Tuning a minibinder against a bacterial DNA specificity protein

The target is a bacterial protein containing a type I restriction modification DNA specificity domain, and the sequence here may be just one domain of it. The site runs along a helix that mixes nonpolar and charged side chains, and extends onto neighbouring short helices and loops.

Target sequence: MGKWKKVRIGEFLTERQGRYKPDDNAIVTYKRLDKIDFSGTIHISEKPSKTDMIIVQPGDLVISGTNVAKGAIAVYQGVEPVTATIHYSSYIFDDSVVDLEYFKYFVKSPAFIETLKKQAKGGIKTEIKSKVFLPLEISLPDLPTQKQIVKRISVNLKRVNELAKEIETQKGYAKQLRRNILQDAIEGKLTAD

Starting binder: MSEEEKIKIRVEELFEELKELKKEIKEIYDLLVEAGHYELGHKIYDEQMKKVDKMEEELKKIL

A model of the two together, with the target as the first chain:
Amino acid sequence: MGKWKKVRIGEFLTERQGRYKPDDNAIVTYKRLDKIDFSGTIHISEKPSKTDMIIVQPGDLVISGTNVAKGAIAVYQGVEPVTATIHYSSYIFDDSVVDLEYFKYFVKSPAFIETLKKQAKGGIKTEIKSKVFLPLEISLPDLPTQKQIVKRISVNLKRVNELAKEIETQKGYAKQLRRNILQDAIEGKLTAD
Amino acid sequence: MSEEEKIKIRVEELFEELKELKKEIKEIYDLLVEAGHYELGHKIYDEQMKKVDKMEEELKKIL
């Protein structure tokens, strides 16, 4: 049991406040977060807002209140602020408690979905807003362990990518070798040796 | 050393490096299980092992 600690989500996430009319000068130049798809990819458009909006800042964790259980949760990593409808909520992340990269892995896992199913008041069929989201408890190792896990995964992924490139290089060498053999056969060089 | 022999030697080295990657992926899995994240551990293990297995298959086809 005691190999990890339970942490309330509200200990490291704070809901970004502010509600803006669609023509508000504070937001008129921002692009719009159109949706977070079920793979957790954020889609941005220049579509105008027709309803009240929130602002999503770079680095915020954003959830779709209606679709978070289906995977509509992501960290916004763009350079400029964007808007979203009030069906989304956006959260400032305190990385002194939870490592951001570790949490990104966690929210994309079945463990997060099970947390929603077990603890969300009203279940996963209702809209999940900050009142339901922030009290949720998750199990995390301590911060140094989180950072160790993220570091090892990152180094491993880099090494996987490096080896994939080297394999492509060797495929290229093998292809060139076959071409050289064919050219030598056409020119008679192989029979001379 | 012929060009074919150079490629064969590098391919053999790459197989060994893929073996070390599989070991590291297992160690990451073990670390996540120790931290109580069984389902996250399984997800990461399956995703990364699938990629390394595909790389191993591509490597077998070179020579």
């Amino acid at each position: 049991m005691g190999k990890w600690k339970k942490v309330r989500i509200g200990e490291f996430l704070t809901e970004r406040q502010g509600r803006y009319k669609p023509d508000d000068n504070a937001i008129v130049t921002y692009k719009r977060l159109d949706k977070i798809d079920f793979s957790g990819t954020i889609h941005i458009s220049e579509k105008p807002s027709k309803t009240d909006m929130i602002i999503v800042q770079p680095g915020d964790l954003v959830i779709s209140g209606t679709n978070v259980a289906k995977g509509a949760i992501a960290v916004y990593q763009g350079v400029e602020p964007v808007t979203a409808t009030i069906h989304y909520s956006s959260y400032i992340f305190d990385d002194s408690v939870v490592d951001l990269e570790y949490f990104k892995y966690f929210v994309k896992s079945p463990a997060f979905i099970e947390t929603l199913k077990k603890q969300a008041k009203g279940g996963i069929k209702t809209e999940i807003k900050s009142k339901v989201f922030l009290p949720l408890e998750i199990s995390l190792p301590d911060l140094p362990t989180q950072k160790q896990i993220v570091k090892r995964i990152s180094v491993n992924l880099k090494r996987v990518n490096e080896l994939a490139k080297e394999i492509e290089t060797q495929k290229g060498y093998a292809k060139q070798l076959r071409r050289n053999i064919l050219q030598d056969a056409i020119e008679g060089k192989l029979t001379a040796d | 050393m012929s060009e074919e022999e150079k490629i064969k030697i590098r391919v053999e080295e790459l197989f060994e490096e893929l073996k070390e990657l599989k070991k590291e992926i297992k160690e990451i899995y073990d670390l996540l299980v120790e931290a109580g994240h069984y389902e996250l551990g399984h997800k990461i293990y399956d995703e990364q092992m699938k990629k390394v297995d595909k790389m191993e298959e591509e490597l077998k086809k070179i020579l």

The binder has 63 residues, forming two helices joined by a loop. Each mutant is made from the template, meaning the best design so far, and compared with it. All structures and changes in binding here are computed, not measured.

Does E27D weaken or strengthen the binder's predicted grip on the target?

Prediction: Neither, the grip is essentially unchanged. E27, on the binder's first helix, forms a salt bridge with target R152. Aspartate is one carbon shorter but keeps both the charge and the bridge. The starting design remains the template.

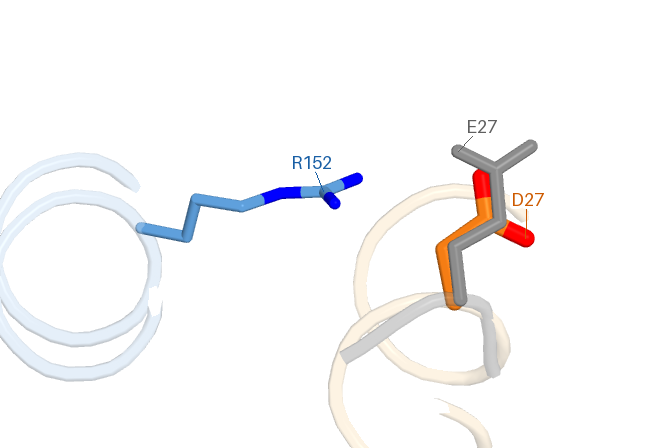
E27D beside target R152, with the old side chain in gray, the new one in orange and target residues in blue. Only one of the repeated predictions is pictured each time, with dashes for its possible hydrogen bonds; the discussion ignores those that don't recur across predictions.

Could I62V give the binder a tighter modelled hold?

Prediction: No, the hold stays similar. Binder I62, in the tail after the second helix, rests against target Q170 and K171. The smaller valine reaches both, so the missing carbon seems dispensable. The mutation is not kept.

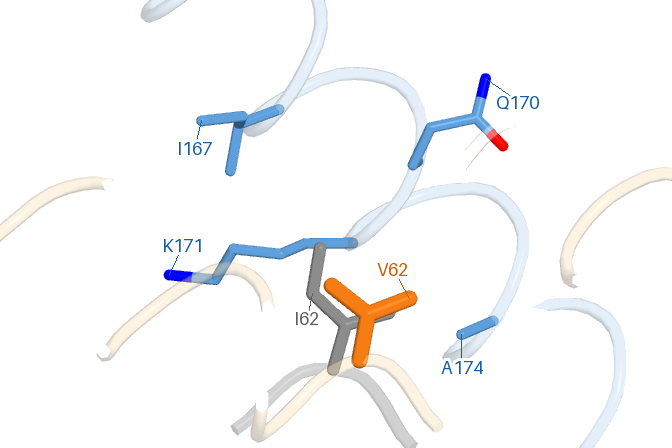
I62V with target I167, Q170, K171 and A174.

Do L21M and L59F together push the computed affinity up or down?

Prediction: Down, by a wide margin. In the template, first-helix L21 lies against target R159 and V160, and second-helix L59 against target I167. The mutant cannot be placed reliably on the target, so its contacts are unknown. A longer methionine or a bulkier phenylalanine may fit poorly, but neither can be blamed alone. Both are dropped.

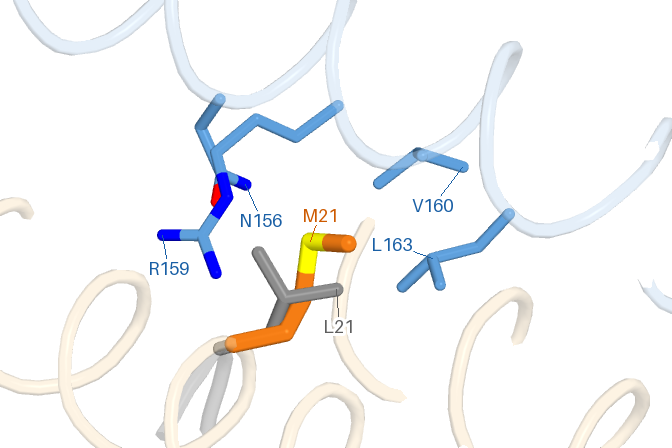
L21M with target N156, R159, V160 and L163.

If you tried L14V with G36I, what outcome for binding would you anticipate?

Prediction: A large decline. First-helix L14 touches target E166 and I167, while G36, in the binder's connecting loop, only grazes target W4. No trustworthy bound arrangement emerges for the mutant. Valine might fall short of leucine's partners, or isoleucine might strain a turn that suits flexible glycine. The template stays as it is.

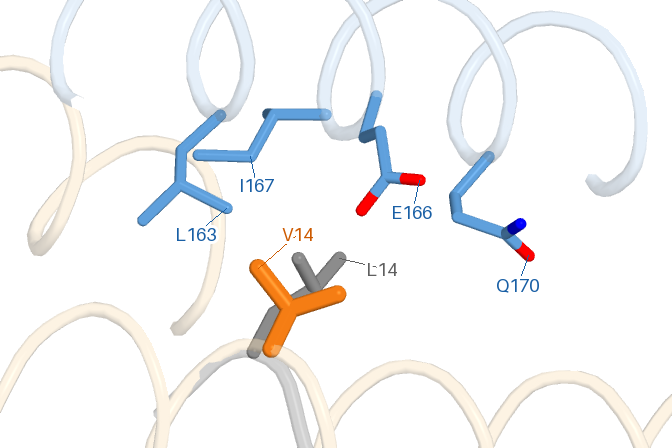
L14V, laid onto the template's pose, with target L163, E166, I167 and Q170.

Does pairing G36I with L59Y weaken or strengthen the predicted grip?

Prediction: Weakens it greatly. Larger residues replace the loop glycine near target W4 and the leucine against target I167, and the binder's placement is again uncertain. G36I and an aromatic ring at binder position 59 each recur in steep losses, which makes both suspect, though neither is tested alone. The pair is discarded.

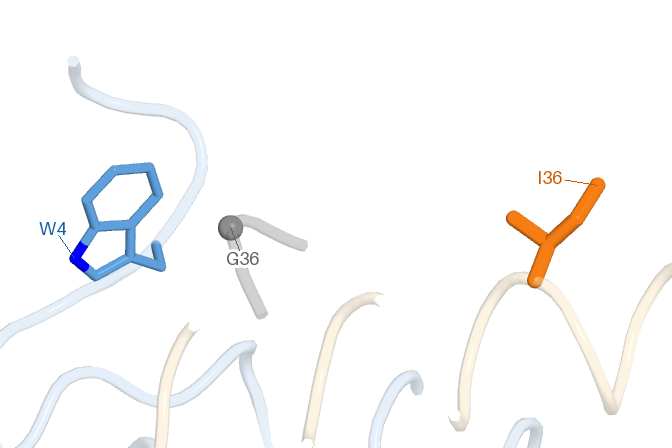
G36I, laid onto the template's pose, beside target W4.

Could H37Q give the binder a tighter modelled hold?

Prediction: Yes, a tighter hold. In the binder's loop, H37 hydrogen bonds to target Y102 and nestles against Y102, F106 and P141. Glutamine keeps only the F106 contact and hydrogen bonds instead to the backbone of target S139. Its flexible amide may let the binder settle better, since new contacts also appear elsewhere, including binder K43 with target P110 and binder Q48 with target L157. This mutant becomes the template.

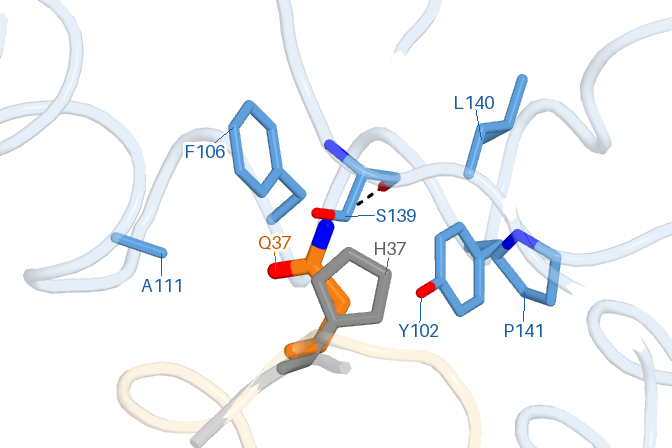
H37Q with target Y102, F106, A111, S139, L140 and P141.

Does E27K push the computed affinity up or down?

Prediction: Neither direction, it seems. Reversing the charge removes the salt bridge to target R152, which the lysine hardly reaches. That bridge appears expendable, perhaps because binder E24 can pair with the same arginine. Some second-helix contacts shift as well, and the template keeps E27.

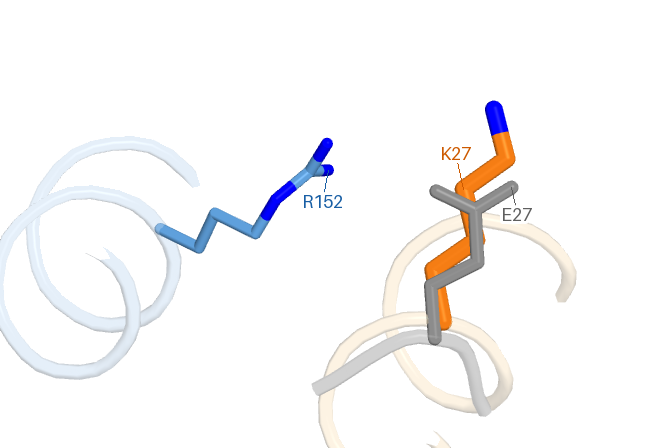
E27K beside target R152.

What would you anticipate for binding if you tried R10S?

Prediction: Essentially no change. First-helix R10 forms a salt bridge with target E166 and leans on Q170, whereas serine retains only the Q170 contact. Surface salt bridges compete with water, which may explain why this one matters so little. The mutation is not carried forward.

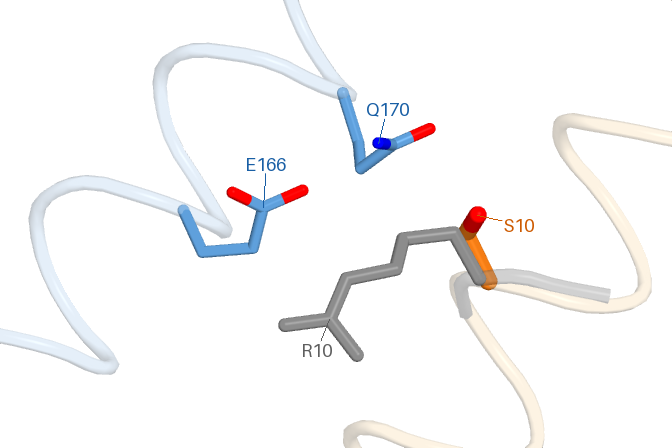
R10S with target E166 and Q170.

Do K43F and M55L together weaken or strengthen the predicted grip?

Prediction: They strengthen it. Both sit on the second helix and keep their partners: target K108, S109 and P110 for position 43, and target V160, L163, A164 and I167 for position 55. Phenylalanine offers a flat nonpolar face to the proline, while leucine may fill its hydrophobic patch with less loss of freedom than methionine. Binder L18 also gains contact with target L163, and binder L32 with target W4. Either mutation or both could be responsible, and both join H37Q in the template.

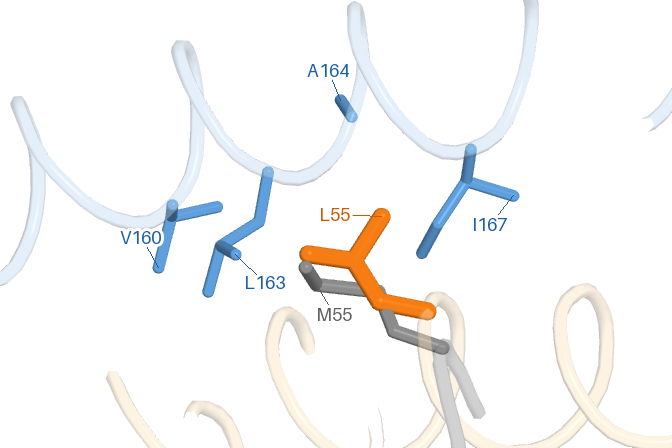
M55L with target V160, L163, A164 and I167.

Could L31F with Q37E tighten the modelled hold?

Prediction: No, the hold stays similar. On the first helix, F31 keeps leucine's contact with target I149 and adds T145. Binder Q37 lies against target W4 in the current template, and glutamate stays there while adding a hydrogen bond to target S139. The extra contacts bring no evident net benefit, and neither mutation is kept.

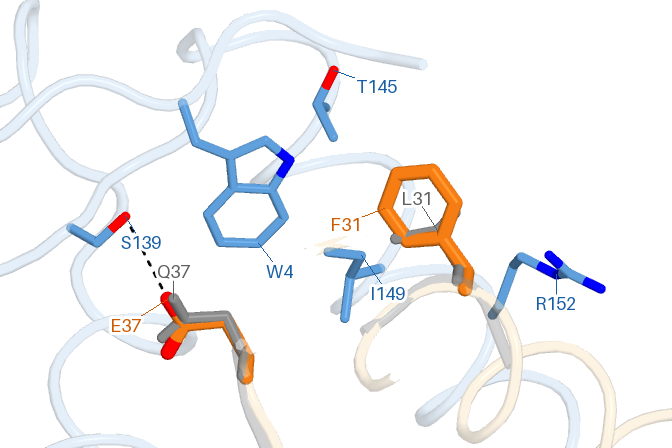
L31F and Q37E with target W4, S139, T145, I149 and R152.

Do F43K and L55N push the computed affinity up or down?

Prediction: Down. The restored lysine makes no lasting contact, abandoning target K108, S109 and P110. Asparagine keeps target I167 but loses V160, L163 and A164, plausibly because a small polar amide suits that nonpolar patch poorly. Both positions lose packing, so their shares in the decline cannot be separated. The template retains F43 and L55.

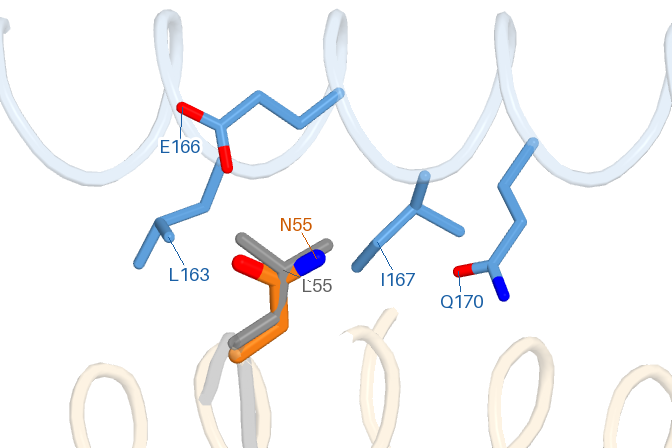
L55N, with the old binder laid onto the new pose, beside target L163, E166, I167 and Q170.

If you tried I62G, what would you expect for binding?

Prediction: Essentially no change. Glycine gives up the contacts with target Q170 and K171, although neighbouring binder L63 now touches K171. Together with I62V, this suggests that the side chain at this tail position contributes little. The template is unchanged.

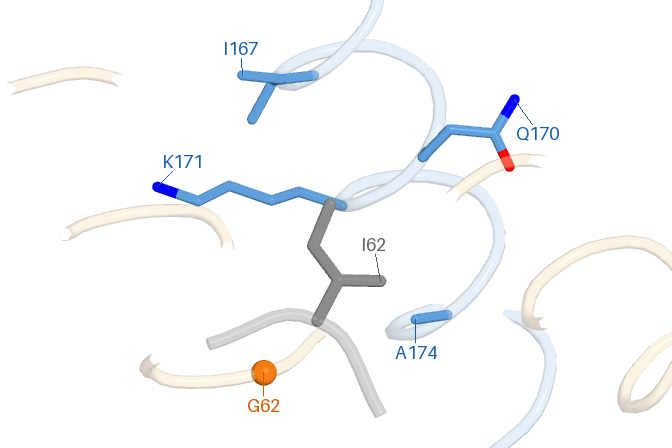
I62G with target I167, Q170, K171 and A174.

Does E4Q with L59I weaken or strengthen the predicted grip?

Prediction: Neither, the grip is about the same. Near the start of the binder's first helix, glutamine meets target L177 as glutamate does, a contact that needs no charge. Isoleucine at position 59 preserves leucine's size, nonpolar character and contact with target I167. Neither mutation is adopted.

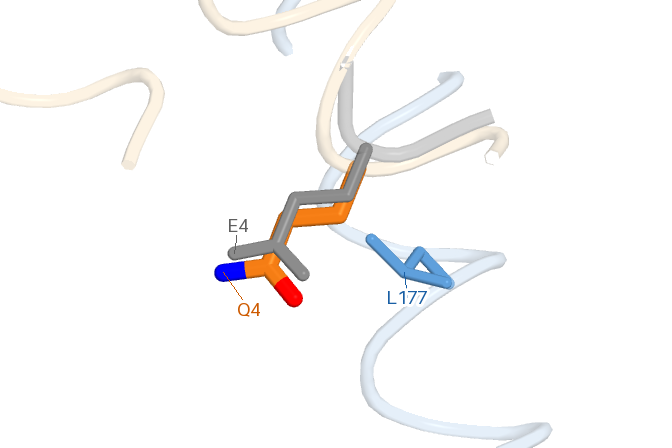
E4Q beside target L177.

Could E17I with L21Y give a tighter modelled hold?

Prediction: No, a looser hold. On the first helix, I17 still touches target L163 but cannot form glutamate's salt bridge with R159. Y21 keeps target R159 and V160, trades N156 for L163 and hydrogen bonds to the R159 backbone. The lost charge pair, the ring's bulk or both may outweigh that new bond. Both mutations are dropped.

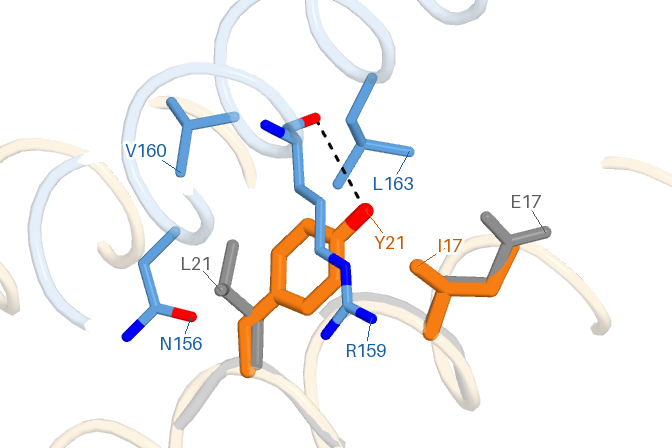
L21Y and E17I with target N156, R159, V160 and L163.

Does L40S push the computed affinity up or down?

Prediction: Down. L40, early in the binder's second helix, presses against target Y102 and Y105. Serine loses both and merely brushes target F106, S109 and A111. It is probably too small and polar to cover this aromatic patch, and the template keeps L40.

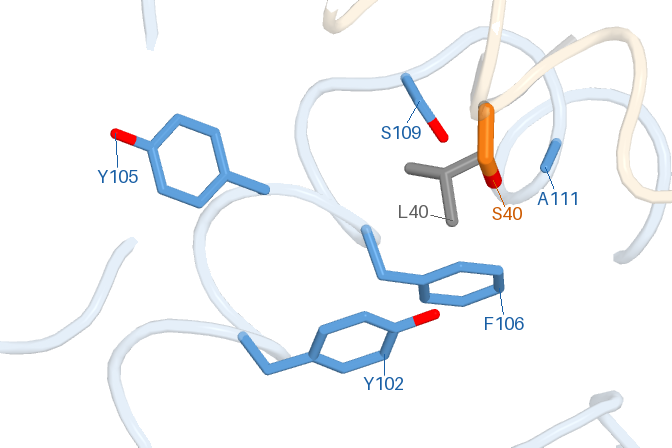
L40S with target Y102, Y105, F106, S109 and A111.

The best design overall carries H37Q, K43F and M55L. It is predicted to bind far better than the starting design, with a confidently modelled interface.

Final binder: MSEEEKIKIRVEELFEELKELKKEIKEIYDLLVEAGQYELGHFIYDEQMKKVDKLEEELKKIL

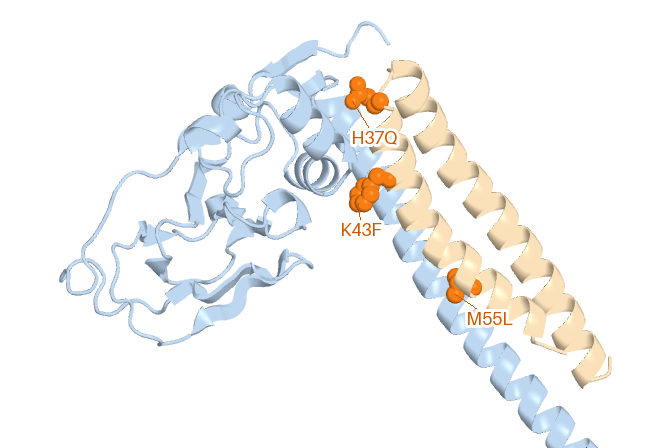
The whole final complex, with the target in pale blue, the binder in pale orange and the side chains changed by H37Q, K43F and M55L as orange spheres.

What does this target want from a binder?

The predictions favor nonpolar side chains of suitable size on two surfaces. Along the target's long helix, binder L14, L21, L55 and L59 cover the stretch from target N156 to I167, and isoleucine appears acceptable at binder position 59. On the neighbouring patch, binder L40 covers target Y102 and Y105, while binder F43 lies over target K108 to P110. The evidence for L40 comes from a single mutation, whereas F43 and L55 are supported only as a pair. In the binder's loop, glutamine is favored over histidine at position 37.

Binder positions 10, 27 and 62 tolerate losing their contacts, and added contacts do not guarantee a predicted gain. The predictions argue against a small polar residue at binder position 40. Less certainly, because these changes come in pairs, they also argue against asparagine at 55, aromatic rings at 21 or 59, methionine at 21, valine at 14, isoleucine in place of the loop's G36, and giving up the salt bridge between binder E17 and target R159.